A tyrosine on a helix of the target, a nucleotidyltransferase from Campylobacterota, met two loops of the starting nanobody at once. Two target phenylalanines lay nearby, along with strands whose backbone was open to hydrogen bonding. All structures and binding outcomes described here were computed, not measured.

Target sequence: MINSNEIILKLKELRPIYEKEGMKLIGIFGSFAKNSATENSDIDILYELDTKKFYERNEGFKSFLRIKEIKEELKNIFKRDIDLCAKSGLSNTGEKYILGNTIYV

Starting nanobody: EVQLVESGGGLVQPGGSLTLSCAASGFTIRTSEMAWYRQAPGKKRELVAYINILGGASYMKSVKGRFTISRDNAKNSVYLQMNSLRAEDTAVYYCAALDLARVRDYWGQGTLVTVSS

This is the structural model for those sequences.
């Protein structure tokens, strides 16, 4: 079973690729970050979007579709389901909990 | 729990105006592209207007110049100002959120707009 260290190393490789189109990979949270993942666990990935840069390539509904494509790309790389969560979309309570339990890329 | 609640629908005469509101809870619209769709009886649901995260708006051809979409991130709400209403604008109007932060789409229950003499 893939572990959190292997996930982070791979995300570090991918980071400059996605950052060029405006998606910053921040880290992982959830069961893999807490060392409680099972064979059926999703990989929970925290990211942030440079919205202006992302819209330069992916206008309107294309932006939503591109993020869905990225999620599928990551699923194919890691061979398991991916849950993407933007840092800027977190509530104050969620931000405290999620960021406190994140392993950073 | 995520909710989108539309309001402001009703009966209006041709040439009249209505303002639709959509209040979001359980998530922030700040990271969502927002849209209004409509569905007339016996027809497919169609995109009416959308507004991106930066405030850029787009409209279907038949409503351009008559309808205005706007967002108020502080109130977590989206609006559709409908002017110069016509009979063919009669439909149930749905608010939709394309939340980039969670990669999820959310839909409201709809509000009925009837344009009739």
């Amino acid at each position: 079973m893939i572990n959190s260290n292997e996930i982070i190393l791979k995300l570090k490789e991918l980071r400059p690729i996605y950052e060029k189109e405006g998606m910053k990979l921040i880290g992982i949270f959830g069961s893999f970050a807490k060392n409680s993942a099972t064979e059926n666990s999703d990989i929970d990935i925290l990211y942030e979007l440079d919205t202006k840069k992302f819209y330069e390539r992916n206008e309107g509904f294309k932006s939503f579709l591109r993020i869905k494509e990225i999620k599928e790309e990551l699923k194919n790389i890691f061979k398991r389901d991916i849950d993407l969560c933007a840092k800027s979309g977190l509530s104050n309570t969620g931000e405290k909990y999620i960021l406190g339990n994140t392993i950073y890329v | 729990e995520v909710q989108l609640v539309e309001s402001g629908g009703g009966l209006v005469q041709p040439g009249g105006s209505l303002t639709l509101s959509c209040a979001a809870s359980g998530f922030t619209i700040r990271t969502s592209e927002m849209a209004w769709y409509r569905q007339a009886p016996g027809k497919k649901r169609e995109l009416v207007a959308y507004i991106n995260i930066l405030g850029g708006a787009s409209y279907m051809k038949s409503v351009k110049g008559r309808f205005t979409i706007s967002r108020d991130n502080a109130k977590n709400s989206v609006y559709l100002q409908m002017n110069s209403l016509r009979a063919e604008d009669t439909a149930v109007y749905y608010c939709a959120a394309l939340d980039l932060a969670r990669v999820r789409d959310y839909w409201g229950q709809g509000t009925l707009v009837t344009v009739s003499s």

Residues were numbered sequentially along each chain, without an antibody numbering scheme. The binder's CDR1 and CDR2 loops gathered around target Tyr55, while CDR3 lay against target Phe64 and Ile67 and made backbone hydrogen bonds to target Tyr47 and Ala86. Each trial was compared with the baseline, meaning the best design up to that point.

## Trial 1: Position 30

Against the target, the form with lysine in place of Arg30 was predicted to perform on a par with the baseline. This CDR1 arginine had donated a hydrogen bond to the backbone of target Ser88, whereas lysine only grazed that residue. The bond apparently contributed little, and arginine was retained.

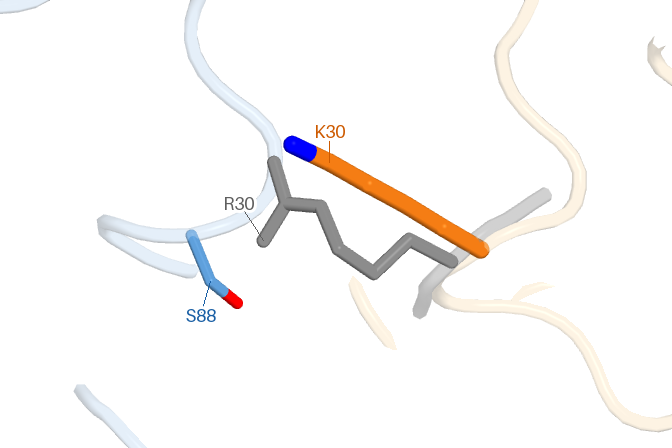
Lysine in place of Arg30 near target Ser88, with the old side chain in gray, the new one in orange and the target in blue. The close-ups each come from a single predicted structure, whose polar contacts are dashed; the discussion ignores those that don't recur across predictions.

## Trial 2: Position 28

Introducing asparagine in place of Thr28 gave about the same predicted binding. Neither residue made a consistent target contact from this CDR1 position, which probably explained why one small polar side chain could stand in for another. The baseline was unchanged.

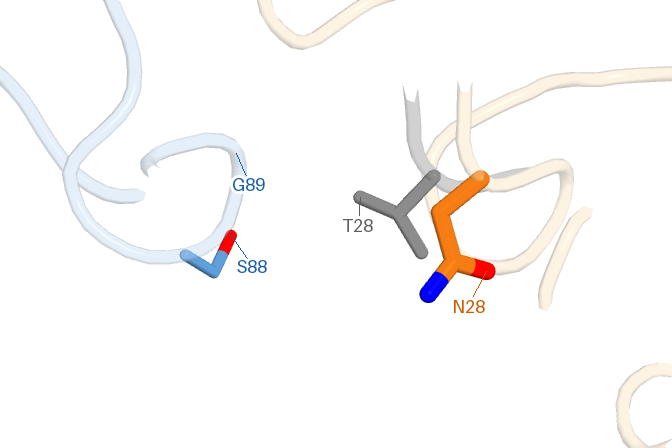
Asparagine in place of Thr28, shown with target Ser88 and Gly89.

## Trial 3: Positions 53 and 100

When the binder took on valine in place of Ile53 and serine in place of Leu100, the result was a large loss of predicted binding. In CDR2, Ile53 had rested against target Thr51 and Tyr55. In CDR3, Leu100 had nestled among target Ser63, Phe64 and Ile67 while its backbone bonded to Tyr47.

The variant could not be placed reliably on the target and was dropped. Both substitutions removed nonpolar surface from the interface, a plausible cause, but their effects could not be separated.

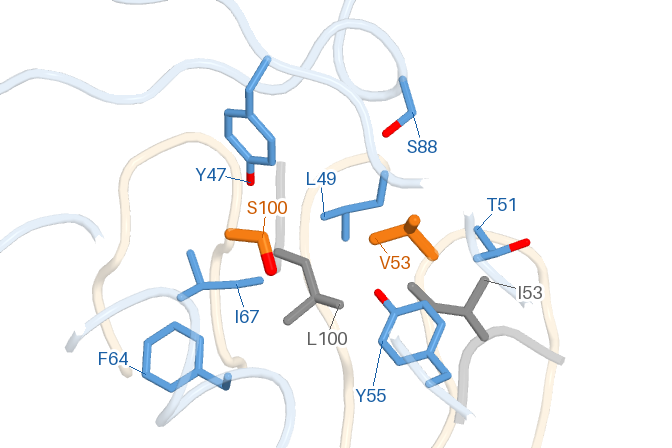
Serine in place of Leu100 and valine in place of Ile53, with target Tyr47, Thr51, Tyr55, Phe64 and Ile67.

## Trial 4: Positions 50 and 52

With glutamine in place of both Tyr50 and Asn52, the binder was predicted to underperform the baseline. These CDR2 residues had covered neighbouring patches, Tyr50 on target Gly60 and Phe61, and Asn52 on target Tyr55. The variant's binding geometry was uncertain. Flexible glutamine may have been a poor replacement for a flat ring, or too long at position 52. Neither substitution was kept.

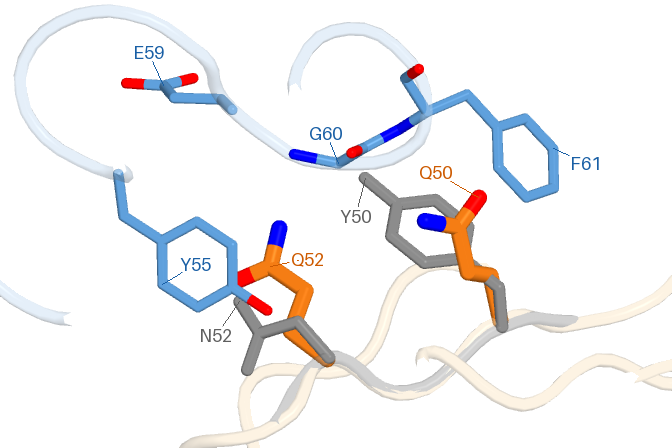
Glutamine in place of Tyr50 and Asn52, overlaid on the earlier design's pose beside target Tyr55, Gly60 and Phe61.

## Trial 5: Position 35

With serine in place of Ala35, computed affinity held roughly steady. The CDR1 alanine had only brushed target Phe61, and serine made no lasting contact, so the added hydroxyl seemed to find no partner on the target. Alanine stayed.

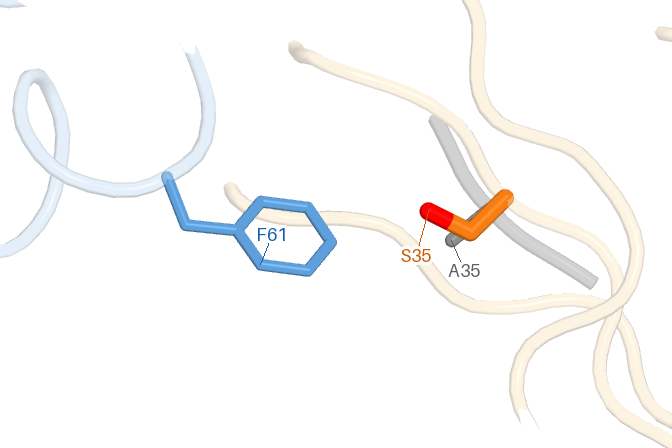
Serine in place of Ala35, near target Phe61.

## Trial 6: Position 105

The form with valine in place of Asp105 performed worse than the baseline in the prediction and was set aside. The CDR3 aspartate had made only glancing contact with target Phe64, and no dependable arrangement emerged for the variant. The contacts did not explain the loss, though a nonpolar side chain near an aromatic ring was evidently no guarantee of a gain.

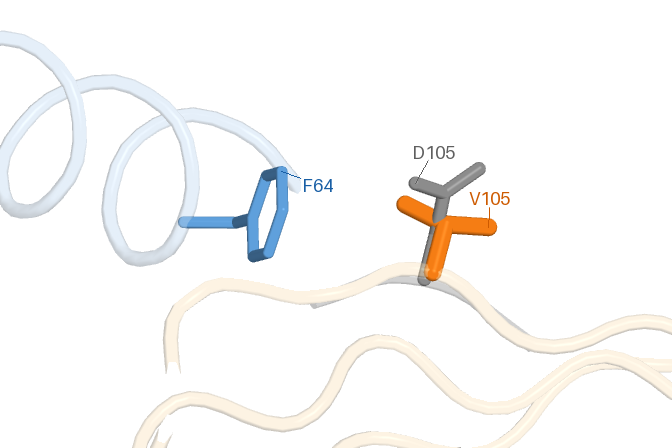
Valine in place of Asp105, near target Phe64.

## Trial 7: Position 33

Introducing aspartate in place of Glu33 gave tighter predicted binding. The CDR1 glutamate had leaned on target Tyr55 and hydrogen-bonded to it. Aspartate, one methylene shorter, preserved both interactions and added a hydrogen bond to target Ser63.

Elsewhere, binder Tyr50 also bonded to Ser63 and binder Asp105 settled against target Phe64, while binder Arg30 and Thr31 lost their contacts with target Ser88. The shorter acid may have let the nanobody sit closer to the helical patch. This design became the baseline.

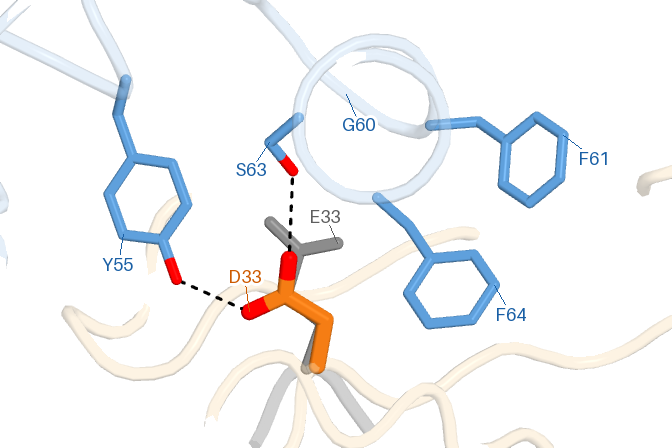
Aspartate in place of Glu33, with target Tyr55, Phe61, Ser63 and Phe64.

## Trial 8: Positions 98 and 105

When the binder took on aspartate in place of Leu98 and glutamate in place of Asp105, the result was a large improvement in predicted binding. Leu98 had touched target Phe61 and Phe64, whereas aspartate touched only Phe64. Glu105 stayed against Phe64 and formed a salt bridge with target Lys68, plausibly because its extra methylene brought the opposite charges within reach.

Binder Arg30 and Thr31 regained target Ser88. Binder Asn52 bonded to the backbone of target Gly60 as binder Tyr50 let go of that residue, and binder Asp33 lost its bond to target Ser63. This trial alone could not divide the credit, and both CDR3 substitutions were carried forward.

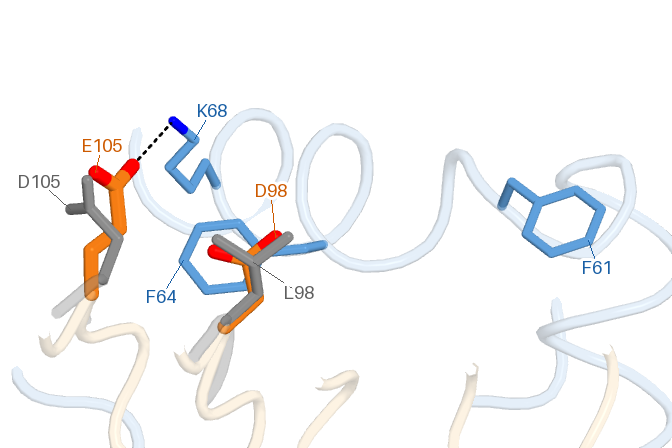
Glutamate in place of Asp105 and aspartate in place of Leu98, with target Phe61, Phe64 and Lys68.

## Trial 9: Position 33

With tyrosine in place of Asp33, the binder was predicted to fall far short of the baseline. Aspartate had hydrogen-bonded to target Tyr55 and lain against it, but the variant had no well-defined position. Together with the earlier comparison against glutamate, this suggested a confined site suited to a short hydrogen-bond acceptor. Aspartate was retained.

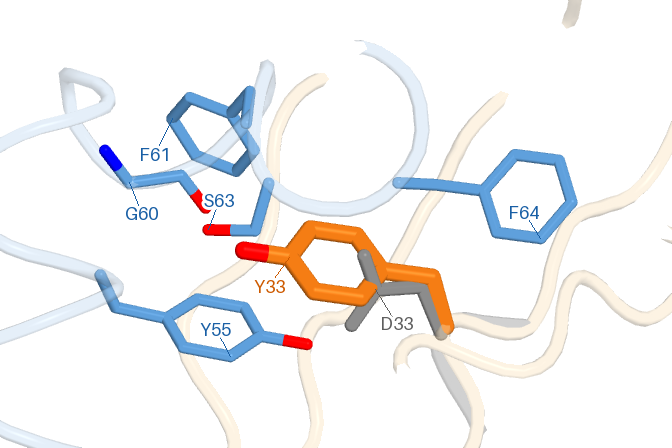
Tyrosine in place of Asp33, overlaid on the earlier design's pose beside target Tyr55, Phe61, Ser63 and Phe64.

## Trial 10: Positions 53 and 102

With valine in place of Ile53 and methionine in place of Arg102, computed affinity went down sharply. Valine still reached target Tyr55 but no longer Thr51. In CDR3, methionine preserved the arginine's contact with target Cys85 but, being uncharged, lost the salt bridge to target Asp83. The bond from binder Asn52 to target Gly60 also disappeared. Either substitution could have driven the decline, and both were discarded.

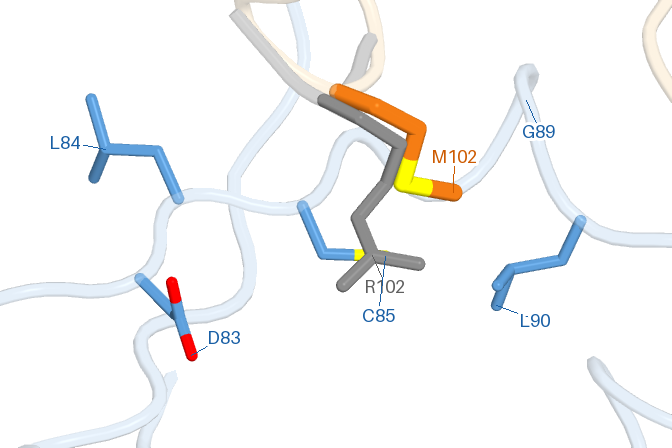
Methionine in place of Arg102, with target Asp83, Leu84 and Cys85.

## Trial 11: Position 56

The form with serine in place of Gly56 was predicted to perform far worse than the baseline. The CDR2 glycine had scarcely met target Phe61, and serine made no stable contact. However, binder Asn52 lost its bond to target Gly60, and binder Leu100 lost contact with target Ser63. Glycine permits backbone angles that other residues resist, so it may have been shaping the loop. It was kept.

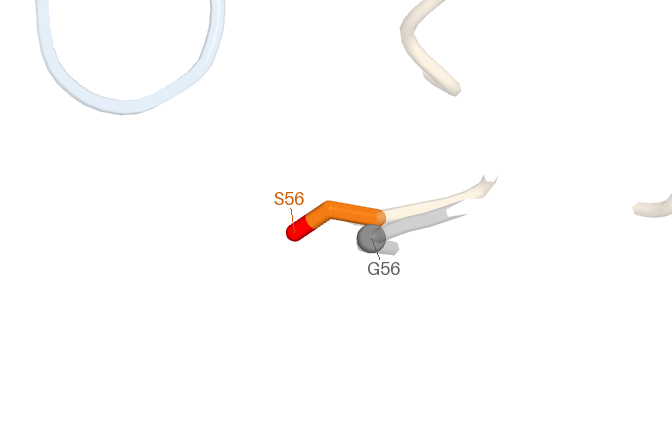
Serine in place of Gly56, with no target residue near enough to be drawn.

## Trial 12: Positions 99 and 102

Introducing proline in place of Asp99 and lysine in place of Arg102 gave much looser predicted binding. Asp99 had only skimmed target Phe64, while Arg102 had paired with target Asp83 and lain along Cys85. No trustworthy complex was obtained. Proline may have distorted CDR3, or lysine may have lacked arginine's reach and bonding geometry despite sharing its charge. The baseline stood.

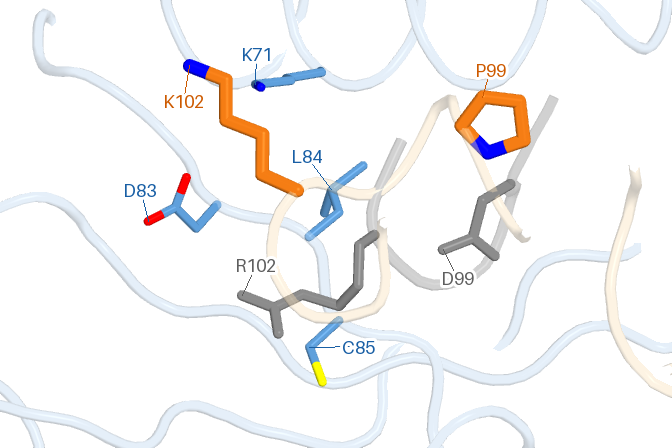
Lysine in place of Arg102 and proline in place of Asp99, with target Lys71, Asp83, Leu84 and Cys85.

## Trial 13: Positions 103 and 104

When the binder took on serine in place of Val103 and tyrosine in place of Arg104, the result was a large loss of modelled binding. In CDR3, Val103 had sat among target Ile67, Lys68, Lys71 and Leu84, whereas Arg104 had hardly reached target Phe64.

The variant's placement was unresolved, and it was dropped. Lysine stems can line a nonpolar pocket alongside isoleucine and leucine, and serine would probably fill such a pocket poorly, although the tyrosine could also have contributed.

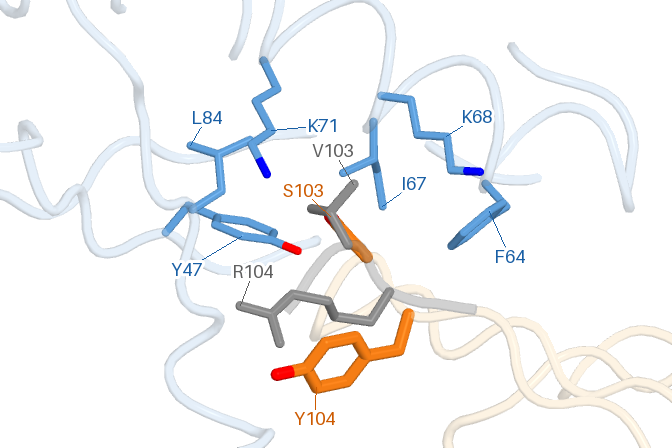
Serine in place of Val103 and tyrosine in place of Arg104, with target Phe64, Ile67, Lys68, Lys71 and Leu84.

## Trial 14: Positions 31 and 54

With tyrosine in place of Thr31 and phenylalanine in place of Leu54, computed affinity went up. In CDR1, threonine had simply rested on target Ser88, while tyrosine also covered Gly89 and hydrogen-bonded to the Ser88 backbone. In CDR2, phenylalanine kept the leucine's contacts with target Thr51 and Tyr55 and extended to Lys52.

Binder Asn52 gained contact with target Phe61, and binder Arg30 gave up its bond to target Ser88. The larger rings appeared to cover more of the site's edges, though neither was tested alone. Both entered the baseline.

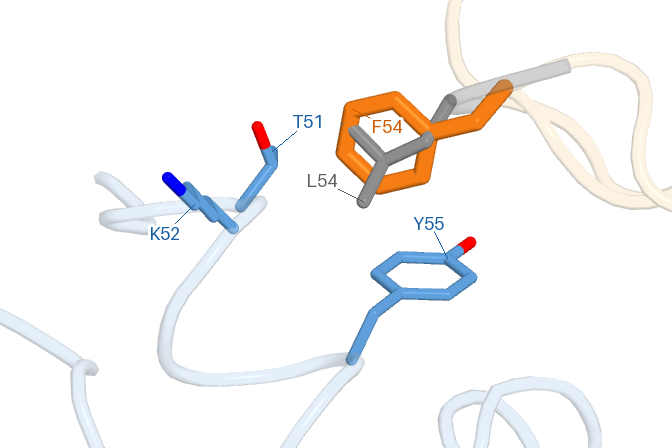
Phenylalanine in place of Leu54, with target Thr51, Lys52 and Tyr55.

## Trial 15: Positions 31 and 99

With leucine in place of Tyr31 and glycine in place of Asp99, the binder was predicted to underperform the baseline by a wide margin. Leucine lacked the ring and hydroxyl of the tyrosine, which had engaged target Ser88 and Gly89. Asp99 had made only marginal contact with target Phe64, but glycine may have made CDR3 too flexible. No reliable geometry emerged to distinguish these explanations, and neither substitution was kept.

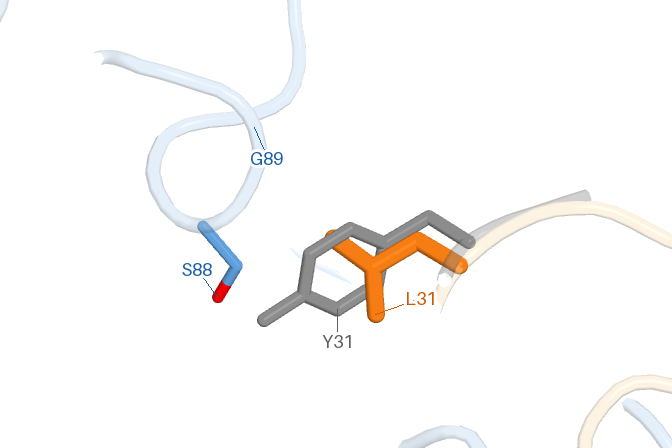
Leucine in place of Tyr31, overlaid on the earlier design's pose beside target Ser88 and Gly89.

## Trial 16: Position 102

The form with tyrosine in place of Arg102 performed far worse than the baseline in the prediction. Tyrosine kept target Cys85 and reached Leu90, but forfeited the salt bridge to Asp83. Binder Ala101 and Val103 picked up contacts with target Gly89 and Phe64, respectively. Meanwhile, binder Asn52 lost target Gly60 and Phe61, and binder Phe54 lost target Lys52.

Because this substitution came alone, it was the clearest sign that arginine mattered here, probably through an ion pair that added packing could not replace. Arginine stayed.

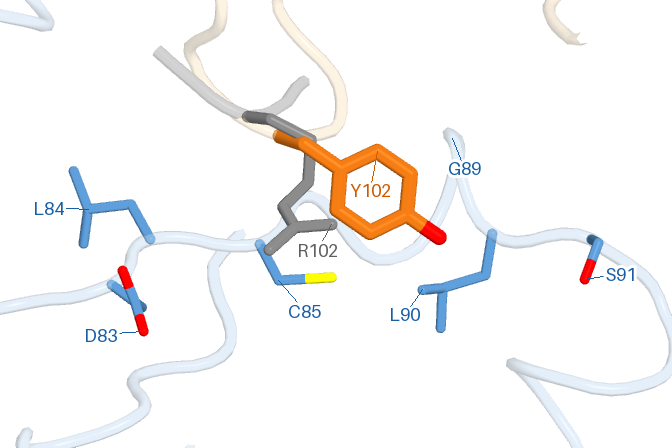
Tyrosine in place of Arg102, with target Asp83, Cys85, Gly89 and Leu90.

## Trial 17: Positions 53 and 98

Introducing methionine in place of Ile53 and valine in place of Asp98 gave much weaker predicted binding. Ile53 had fitted against target Thr51 and Tyr55, and Asp98 against target Phe64. The variant could not be positioned with confidence and was not kept. The loss could have reflected a longer, more flexible chain at position 53, removal of the acid at 98, or both.

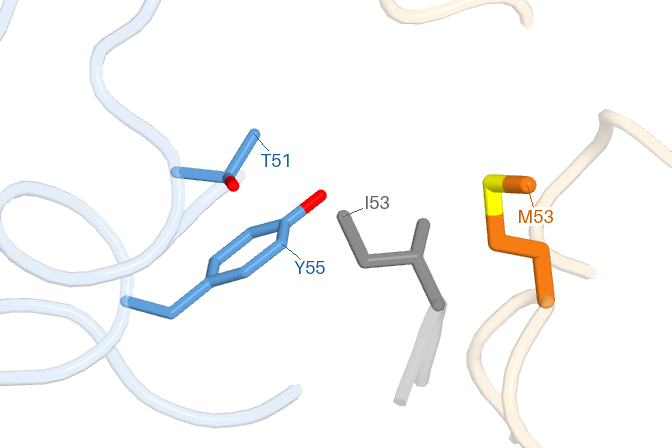
Methionine in place of Ile53, with target Thr51 and Tyr55.

## Trial 18: Position 98

When the binder took on leucine in place of Asp98, the result was a large loss of predicted binding. Aspartate had lain against target Phe64, and restoring the starting residue left no clearly defined complex. This isolated Asp98 as important in the current design, although its contact with a nonpolar ring did not explain why. The carboxylate may have helped to organize CDR3, and it was retained.

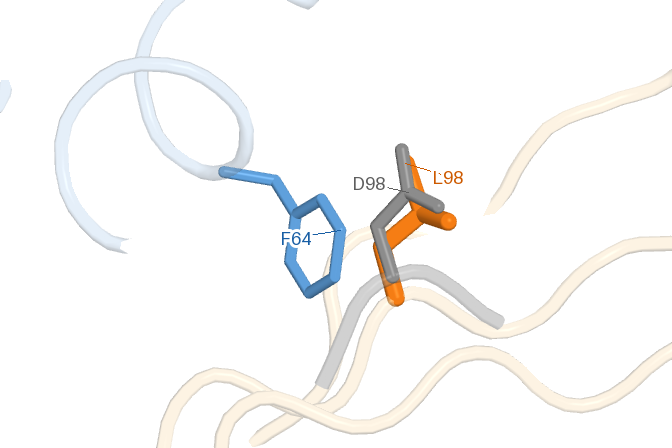
Leucine in place of Asp98, near target Phe64.

## The final design and the target's preferences

The best design came from trial 14. It carried tyrosine in place of Thr31, aspartate in place of both Glu33 and Leu98, phenylalanine in place of Leu54, and glutamate in place of Asp105. Its interface was modelled with confidence, and its predicted binding was far better than that of the starting nanobody.

Final sequence: EVQLVESGGGLVQPGGSLTLSCAASGFTIRYSDMAWYRQAPGKKRELVAYINIFGGASYMKSVKGRFTISRDNAKNSVYLQMNSLRAEDTAVYYCAADDLARVREYWGQGTLVTVSS

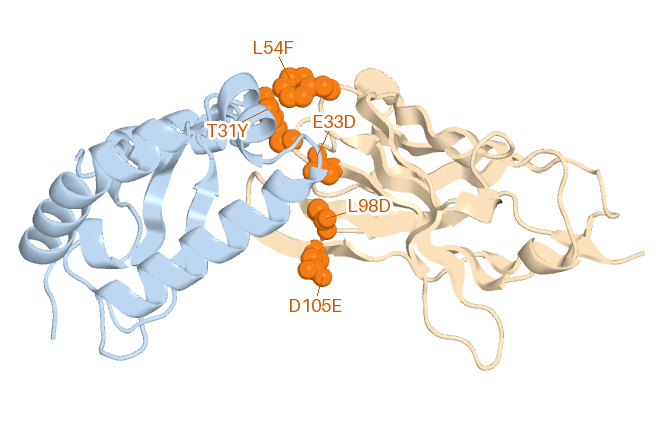
The whole final complex, with the target in pale blue, the binder in pale orange and the side chains that differ from the start as orange spheres.

Around target Tyr55 and Phe61, the predictions favored a short acid at binder position 33, supported by binder Tyr50, Asn52 and the branched Ile53. Aromatic rings at binder positions 31 and 54 were favored as a pair at the edges of the site.

In CDR3, the preferred design combined nonpolar Leu100 and Val103 with two salt bridges, from Arg102 to target Asp83 and from Glu105 to target Lys68. Aspartate was strongly favored over leucine at position 98, and the backbone at positions 100 and 101 bonded to target Tyr47 and Ala86.

Single substitutions in the binder argued against tyrosine at 33 or 102, serine in place of Gly56, leucine at 98 and valine at 105. Less directly, paired substitutions argued against making positions 100 or 103 polar and against replacing Tyr50, Asn52, Ile53 or Asp99. Conservative changes at 28, 30 and 35 made little difference. Overall, the predictions favored closely fitted nonpolar side chains flanked by charged ones of suitable length, and disfavored trading those charges for extra hydrophobic surface.